# Fitting a nanobody to a PilZ domain protein

How does one binder cover a surface that mixes oily side chains, charges and exposed backbone? This site on a PilZ domain-containing protein from Geobacteraceae has all three. Its helices present alanine, methionine and phenylalanine close to arginine and glutamate, and a strand runs alongside them. Any polar group buried here gives up its water and needs something in return.

The target sequence: MQEKRSFSRVGFRVSALVQSEDVVLKGEVRDLSLHGLYLETDQQIPIGAPVEVTIYLTDTEDPVVINVSGSVARSMPGGIGCIFEKMDVESFAHLRSVISYQGGDESKVMAEFAAFAAAKSHHV

The starting nanobody: QLQLVESGGGLVQAGGSLRLSCTASGSASTMGWFRQGPGKEREFVAVIDVSDGNTYYVDSVKGRFTISRDNAKNTLYLQMNSLKSEDTAVYYCAAIEPRDLYFAYWGKGTRVTVSS

Predicted starting complex, target first:
């Protein structure tokens, strides 16, 4: 465990809201990356369902948030995995910074993103 | 539809330099260069975030290649210095539309051959 900087170590856990149609799920985020997340939840949403995701990165009156549109890629008893498809420039910059801080190498993080982003376009 | 046209490829001796260009017909949030060497899969080379100018490179080219963009000309560049035979490839320009997360637009490529 690093003694230095992570969002879980600043006094609260990283959490998210995932909205699909009339369903809103809140839970703790695991496996956060530039291309997706895994949300711990007892509820399930069908694979392929479109989602709107809000990730809370800070515990302030004006929190830093990530807003992203995506879809459910995995649905399991303990949680759901979401793939990110669209996100504004500010949200992407925040997410990039968070992921790079954990890994300490922004170039490596962006190389991994670029490879994923290129492979996804080929599958479309 | 965003169109990307690469130029600047050619034959160059190892240790030499070459500058690739890519002219874009519209807006992008991220632009980058990929390459595919003989018998290899396409790989990431460099990317620039158009909004803040931040640049990122694959480790094998860091310190040798520089990605840059001329906003007035809507042109992406790759300055390649200290070229090695391993840099021989077809180089592709690619772009992500604003608010997207994948490279939907690709140029047809420009060929770079590095002779020993």
């Amino acid at each position: 465990m690093q003694e230095k900087r992570s969002f879980s170590r600043v006094g609260f856990r990283v959490s998210a809201l995932v909205q699909s149609e009339d369903v809103v799920l809140k839970g703790e985020v695991r496996d956060l990356s530039l291309h997706g997340l895994y949300l711990e939840t007892d509820q399930q949403i069908p694979i392929g369902a479109p989602v709107e995701v809000t990730i809370y990165l800070t515990d302030t009156e004006d929190p830093v948030v990530i807003n992203v549109s995506g879809s459910v890629a995995r649905s399991m008893p303990g949680g759901i995995g979401c793939i990110f498809e669209k996100m504004d420039v500010e949200s992407f910059a925040h997410l990039r910074s968070v992921i790079s801080y954990q890994g300490g190498d922004e170039s490596k993080v962006m190389a991994e993103f670029a490879a994923f982003a290129a492979a996804k376009s080929h599958h479309v | 539809q965003l169109q990307l046209v690469e130029s600047g490829g050619g034959l160059v001796q190892a240790g030499g330099s070459l500058r690739l260009s890519c002219t874009a017909s519209g807006s992008a949030s991220t632009m980058g260069w990929f390459r595919q060497g003989p018998g290899k899969e396409r790989e990431f080379v460099a990317v620039i975030d158009v909004s803040d100018g931040n640049t990122y490179y694959v480790d094998s080219v860091k310190g040798r290649f520089t990605i840059s963009r001329d906003n007035a000309k809507n042109t992406l560049y790759l300055q390649m210095n200290s070229l090695k035979s391993e840099d021989t490839a077809v180089y592709y320009c690619a772009a992500i539309e604003p608010r997207d997360l994948y490279f939907a637009y690709w140029g047809k490529g420009t060929r770079v051959t590095v002779s020993s």

Residues are numbered sequentially along each chain, without an antibody numbering scheme. All structures and effects on binding described here are computed predictions, and none was measured in a laboratory.

At the start, the nanobody's third binding loop, CDR3, lies against the target's strand and last helix, while Asp49 and Asp52 in CDR2 pair with target Arg96. Each mutant is made from the best nanobody so far, the incumbent, and compared with it.

## 1. Aspartate 49 to tyrosine

Binder Asp49 forms a salt bridge with target Arg96. With tyrosine in its place, predicted binding is improved, and this mutant becomes the incumbent.

Tyr49 rests against target Phe92 and Met110. Elsewhere, binder Tyr102 gains contact with target Phe84, binder Tyr56 loses its hydrogen bond to target Arg96, and binder Ile96 and Leu101 lose touch with target Phe113. Covering nonpolar surface seems to outweigh these losses and the missing salt bridge.

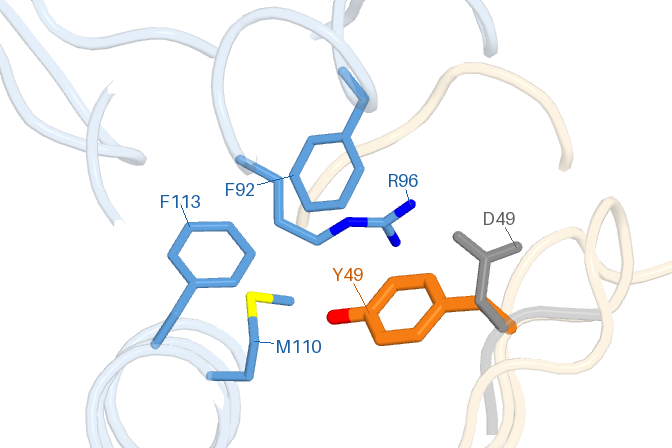
Aspartate 49 to tyrosine, with the old side chain gray, the new one orange, and target Phe92, Arg96, Met110 and Phe113 blue. Each close-up shows one of several predicted models, with close polar atoms joined by dashes; the description keeps to bonds found in a majority of the models.

## 2. Tyrosine 56 to glutamine

Just past CDR2, Tyr56 hydrogen-bonds to target Glu106 and lies against both it and Met110. Glutamine brings a large predicted loss.

No reliable bound arrangement emerges. Glutamine can form hydrogen bonds too, but probably lacks the reach and broad face of the ring.

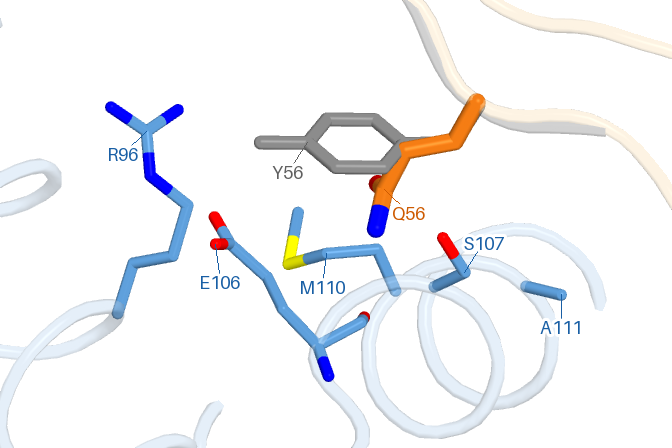
Tyrosine 56 to glutamine, overlaid on the earlier design's pose near target Arg96, Glu106 and Met110.

## 3. Arginine 99 to glycine and alanine 104 to asparagine

In CDR3, Arg99 makes a backbone-to-backbone hydrogen bond with target Met87, while Ala104 has no consistent contact. The double mutant is predicted to bind better, and both substitutions carry forward.

Gly99 keeps the backbone bond, and Asn104 grazes target Ser121. Binder Val47 now meets target Ala114, and binder Leu101 regains target Phe113. Glycine's flexibility may help the loop settle, but neither substitution can be credited alone.

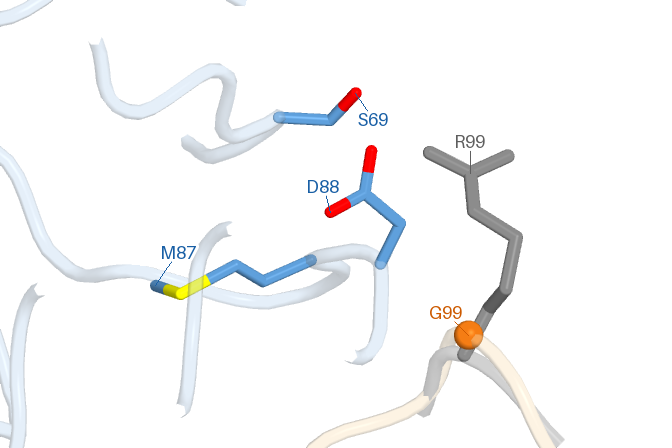
Arginine 99 to glycine, beside target Met87 and Asp88.

## 4. Valine 47 to glutamate

Val47, in the strand leading into CDR2, touches target Ala114. Substituting glutamate is predicted to impair binding severely.

The mutant cannot be placed on the target with confidence. A likely cause is that a charge is pushed against an alanine methyl group, which cannot compensate for the lost water.

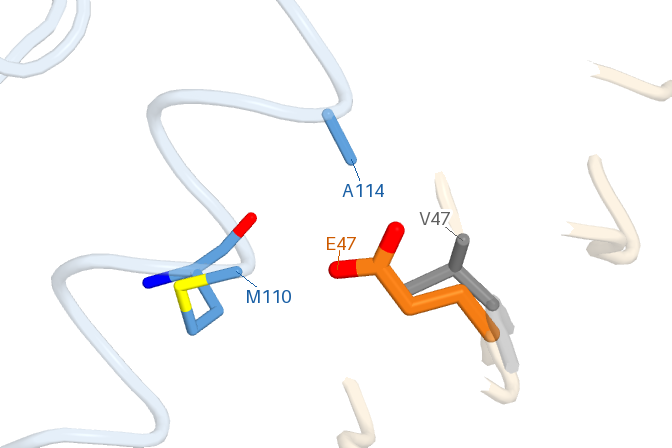
Valine 47 to glutamate, near target Met110 and Ala114.

## 5. Tyrosine 56 to leucine

In the incumbent, Tyr56 lies along target Glu106, Ser107 and Met110 and hydrogen-bonds to the glutamate. With leucine, predicted binding is sharply reduced.

The modelled complex is uncertain. Since neither polar glutamine nor oily leucine stands in for tyrosine, this position may need the ring and hydroxyl together.

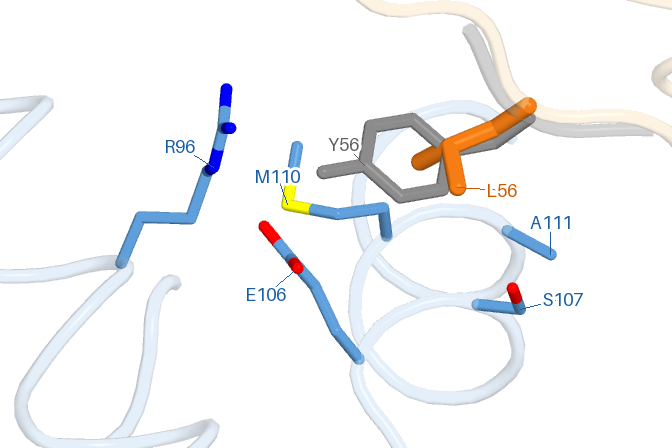
Tyrosine 56 to leucine, with target Glu106, Ser107 and Met110.

## 6. Aspartate 52 to glycine and tyrosine 102 to phenylalanine

Binder Asp52 forms a salt bridge with target Arg96. In CDR3, Tyr102 hydrogen-bonds to the backbone of target Phe84 and contacts Glu85, Phe116, Ala117 and Lys120. Replacing both gives a predicted loss.

Gly52 has no lasting contact, while Phe102 keeps the packing but lacks the hydrogen bond. Either missing polar interaction, or both, could be responsible.

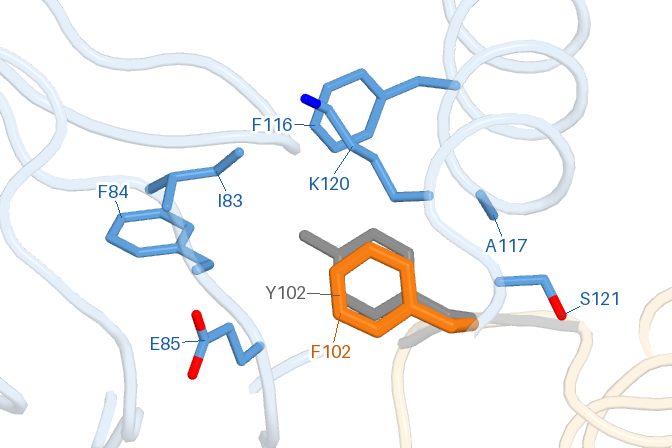
Tyrosine 102 to phenylalanine, among target Phe84, Glu85, Phe116, Ala117 and Lys120.

## 7. Phenylalanine 103 to tryptophan and asparagine 104 to leucine

Binder Phe103 covers target Ala114, Ala117 and Ala118, and its backbone hydrogen-bonds to Ala117 and Ser121. Its neighbour Asn104 only brushes that serine. This mutant is predicted to bind much worse.

There is no dependable structure to inspect. Tryptophan may be too bulky to lie so close to the helix, although the leucine could also contribute.

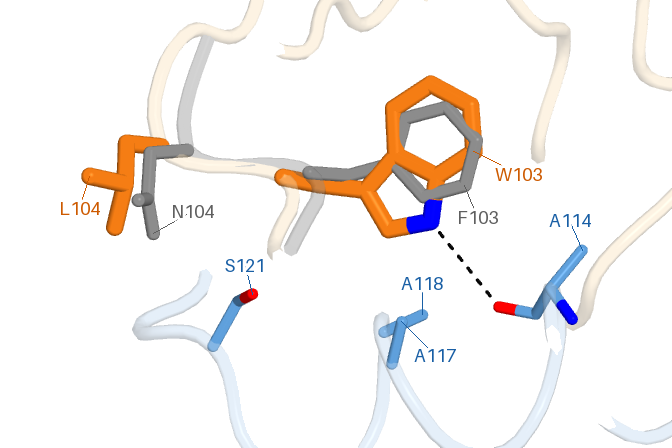
Phenylalanine 103 to tryptophan and asparagine 104 to leucine, beside target Ala114, Ala117, Ala118 and Ser121.

## 8. Phenylalanine 103 to tyrosine

This substitution adds a hydroxyl to the ring covering those same target alanines. Predicted binding is essentially unchanged, so the incumbent keeps Phe103.

Tyr103 retains both backbone bonds and still covers target Ala117 and Ala118, but neither it nor binder Val47 rests on target Ala114. Binder Phe44 loses target Ala115, while binder Tyr49 gains target Arg96. The hydroxyl appears to be accommodated without net benefit.

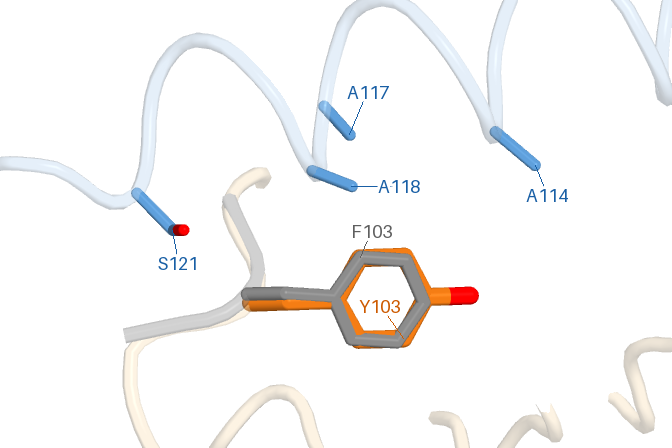
Phenylalanine 103 to tyrosine, with target Ala114, Ala117, Ala118 and Ser121.

## 9. Tyrosine 56 to leucine and tyrosine 102 to phenylalanine

Both binder tyrosines combine packing with a hydrogen bond, Tyr56 to target Glu106 and Tyr102 to the backbone of target Phe84. The predicted loss on replacing them is large.

The prediction settles on no trustworthy binding mode. Leu56 alone has a similar effect, so this result says little about Phe102.

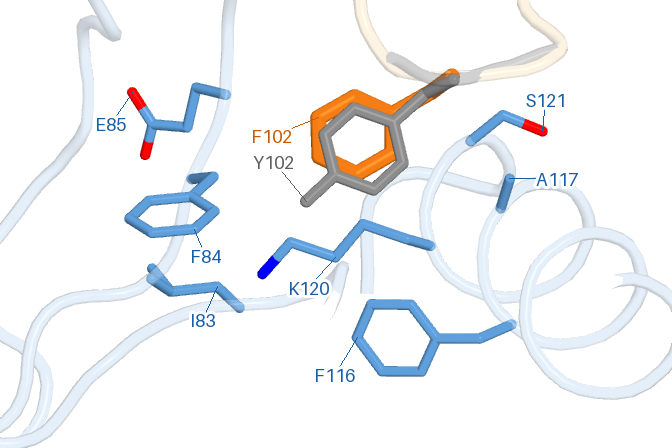
Tyrosine 102 to phenylalanine, superimposed on the earlier design's pose near target Phe84, Glu85 and Phe116.

## 10. Tyrosine 49 to arginine

Binder Tyr49 sits against target Phe92 and Met110. Arginine here is predicted to impair binding greatly.

Its contacts cannot be read reliably, but it would bring a positive charge to an oily patch beside target Arg96. Both charged residues tried here fare worse than tyrosine, suggesting a preference for a neutral side chain.

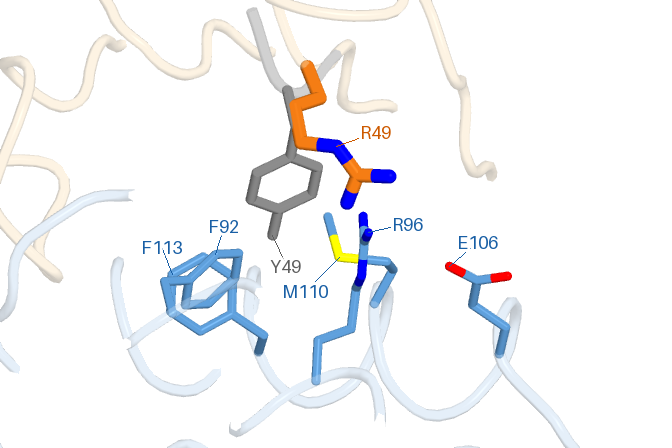
Tyrosine 49 to arginine, near target Phe92, Arg96 and Met110.

## 11. Leucine 101 to isoleucine

Leu101 in CDR3 contacts the target from Phe84 through Met87, reaches Phe92 and Phe113, and shares a backbone hydrogen bond with Glu85. With its isomer isoleucine, predicted binding is reduced.

Ile101 keeps only target Phe84, Glu85 and Met87, and the backbone bond disappears. Branching closer to the main chain probably stops it from seating as deeply.

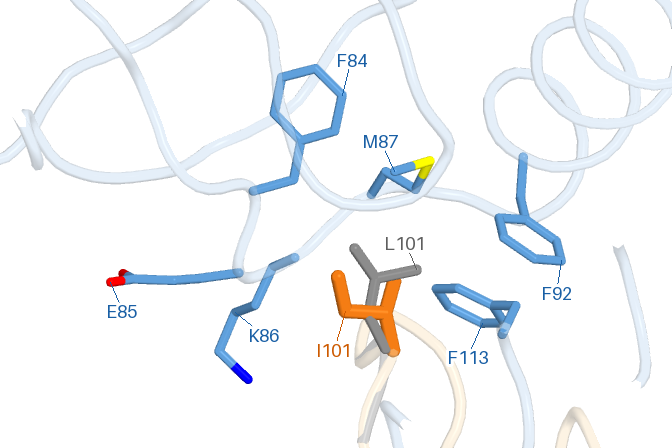
Leucine 101 to isoleucine, among target Phe84, Glu85, Met87, Phe92 and Phe113.

## 12. Aspartate 100 to lysine and phenylalanine 103 to serine

Binder Asp100 lightly touches target Glu85, Lys86 and Met87, while binder Phe103 spans the helix alanines. Together, the substitutions cause a steep predicted loss.

The nanobody's placement becomes doubtful. Serine would leave the alanines uncovered, and lysine might repel target Lys86, but the two effects cannot be separated.

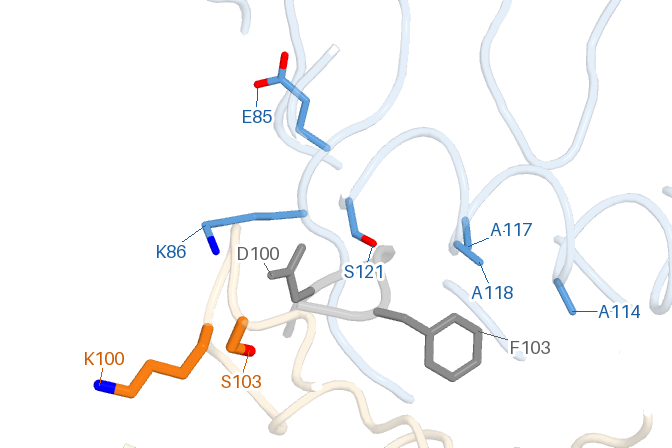
Aspartate 100 to lysine and phenylalanine 103 to serine, overlaid on the earlier design's pose near target Glu85, Lys86, Ala114 and Ala117.

## 13. Threonine 30 to phenylalanine

Thr30 in CDR1 makes no consistent contact with the target. Phenylalanine brings a large predicted gain, and this mutant takes over as the incumbent.

Phe30 reaches target Phe92, Met110 and Phe113. Binder Tyr49 trades target Met110 for Arg96, binder Tyr56 recovers its hydrogen bond to that arginine, and binder Phe34 gains contact with target Ala114. The ring likely fills a hydrophobic space that threonine is too short to occupy.

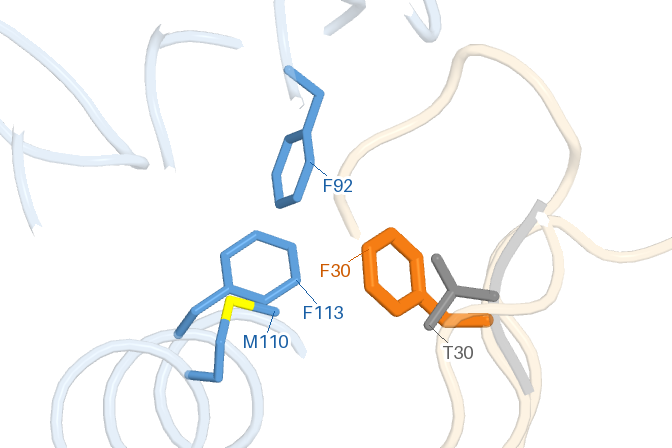
Threonine 30 to phenylalanine, with target Phe92, Met110 and Phe113.

## 14. Tyrosine 102 to histidine

Binder Tyr102 hydrogen-bonds to the backbone of target Phe84 and leans on Glu85, Phe116 and Ala117. The histidine mutant is predicted to bind worse.

His102 only skims those residues. Its smaller ring seems unable to reach the strand while staying snug against the helix.

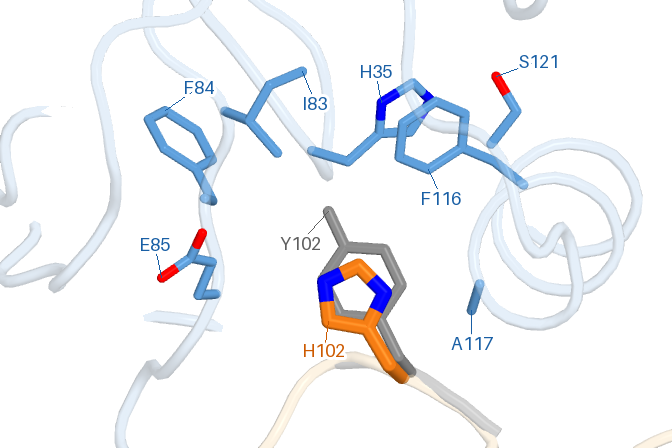
Tyrosine 102 to histidine, near target Phe84, Glu85, Phe116 and Ala117.

## 15. Phenylalanine 30 to tyrosine and leucine 101 to valine

Binder Phe30 and Leu101 both touch target Phe92 and Phe113, with the former also on Met110 and the latter on the strand. Changing both leaves predicted binding greatly reduced.

No convincing complex is found. Valine branches early like isoleucine and is shorter still, while tyrosine may bury an unpaired hydroxyl. Either could explain the result.

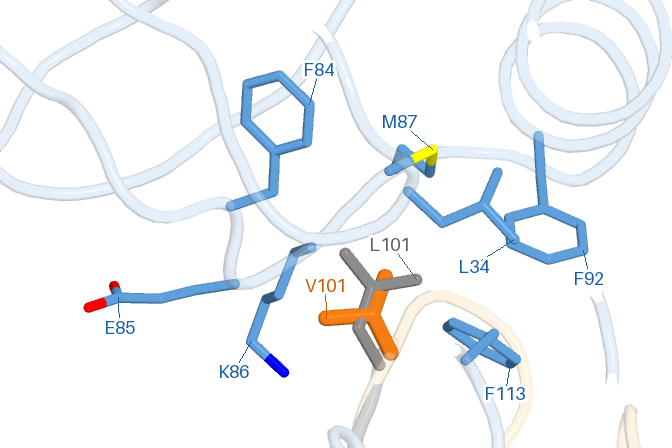
Leucine 101 to valine, among target Phe84, Met87, Phe92 and Phe113.

## 16. Phenylalanine 30 to tyrosine and isoleucine 96 to asparagine

Ile96 in CDR3 touches target Phe113, part of the oily cluster that binder Phe30 covers. This pair of substitutions is predicted to impair binding heavily.

The bound geometry is unresolved, though adding polar groups to that cluster is a plausible cause. Tyr30 is never tested alone, so its share remains unknown.

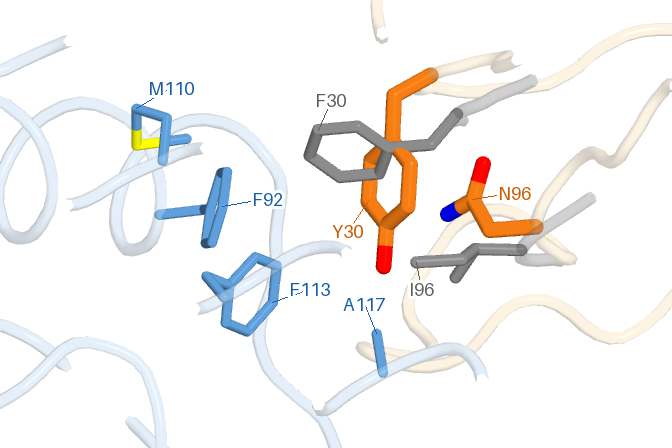
Phenylalanine 30 to tyrosine and isoleucine 96 to asparagine, near target Phe92, Met110 and Phe113.

## 17. Phenylalanine 30 to leucine

Leucine replaces the binder ring that spans target Phe92, Met110 and Phe113. The result is a predicted loss.

Leu30 retains only target Phe113. Hydrophobicity alone appears insufficient, and covering the whole cluster probably takes a larger, flatter side chain.

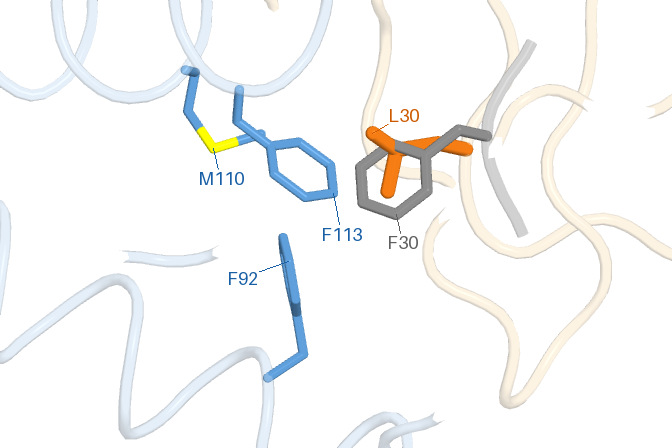
Phenylalanine 30 to leucine, beside target Phe92, Met110 and Phe113.

## 18. Tyrosine 49 to valine

Binder Tyr49 now lies against target Phe92 and Arg96. Valine leaves predicted binding about the same, and the incumbent stays.

Val49 makes only glancing contact with target Arg96 and Met110, and binder Phe30 loses that methionine. The thinner contacts do not explain the unchanged outcome. Perhaps, with Phe30 present, being uncharged matters more here than being aromatic.

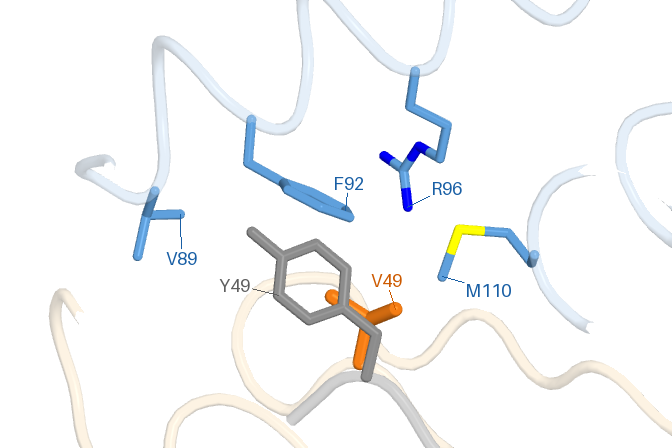
Tyrosine 49 to valine, near target Val89, Phe92, Arg96 and Met110.

## What this target wants from a binder

The best design overall is mutant 13, which is predicted to bind far better than the start and has a confidently modelled interface. It carries threonine 30 to phenylalanine, aspartate 49 to tyrosine, arginine 99 to glycine and alanine 104 to asparagine.

Its sequence: QLQLVESGGGLVQAGGSLRLSCTASGSASFMGWFRQGPGKEREFVAVIYVSDGNTYYVDSVKGRFTISRDNAKNTLYLQMNSLKSEDTAVYYCAAIEPGDLYFNYWGKGTRVTVSS

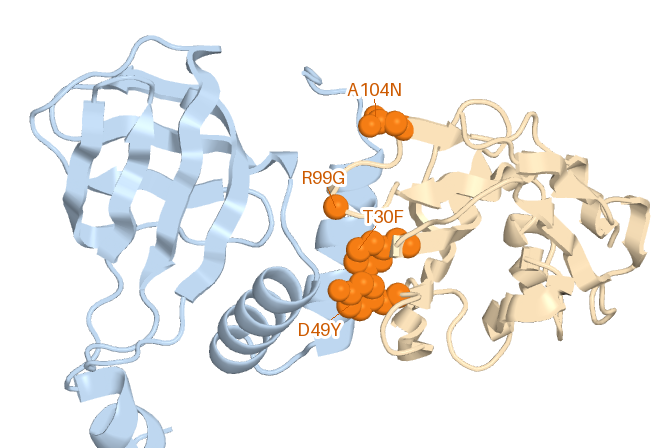
The final complex, with the target pale blue, the binder pale orange and the side chains that differ from the start as orange spheres.

The predictions favor a closely fitted hydrophobic centre on target Phe92, Met110 and Phe113. Binder Phe30 and Leu101 supply it, with Ile96 alongside. Shape matters, since even leucine at 30 or isoleucine at 101 reduces predicted binding. Over the target's helix alanines, the favored cover is phenylalanine or tyrosine at binder position 103, accompanied by the nonpolar Phe34, Phe44, Val47 and Trp106.

Around that centre, the predictions favor tyrosines that both pack and hydrogen-bond: binder Tyr56 to target Arg96 and Glu106, and binder Tyr102 to the backbone of target Phe84. Binder Asp52 keeps its salt bridge to target Arg96, though its separate value is untested. The binder's backbone at 99, 101 and 103 pairs with that of target Met87, Glu85 and Ala117, respectively. Binder position 49 suits an uncharged residue, either tyrosine or, with Phe30 present, valine.

The choices they disfavor are a charge at binder position 49, glutamate at 47, and smaller replacements for the rings at 30, 56 and 102.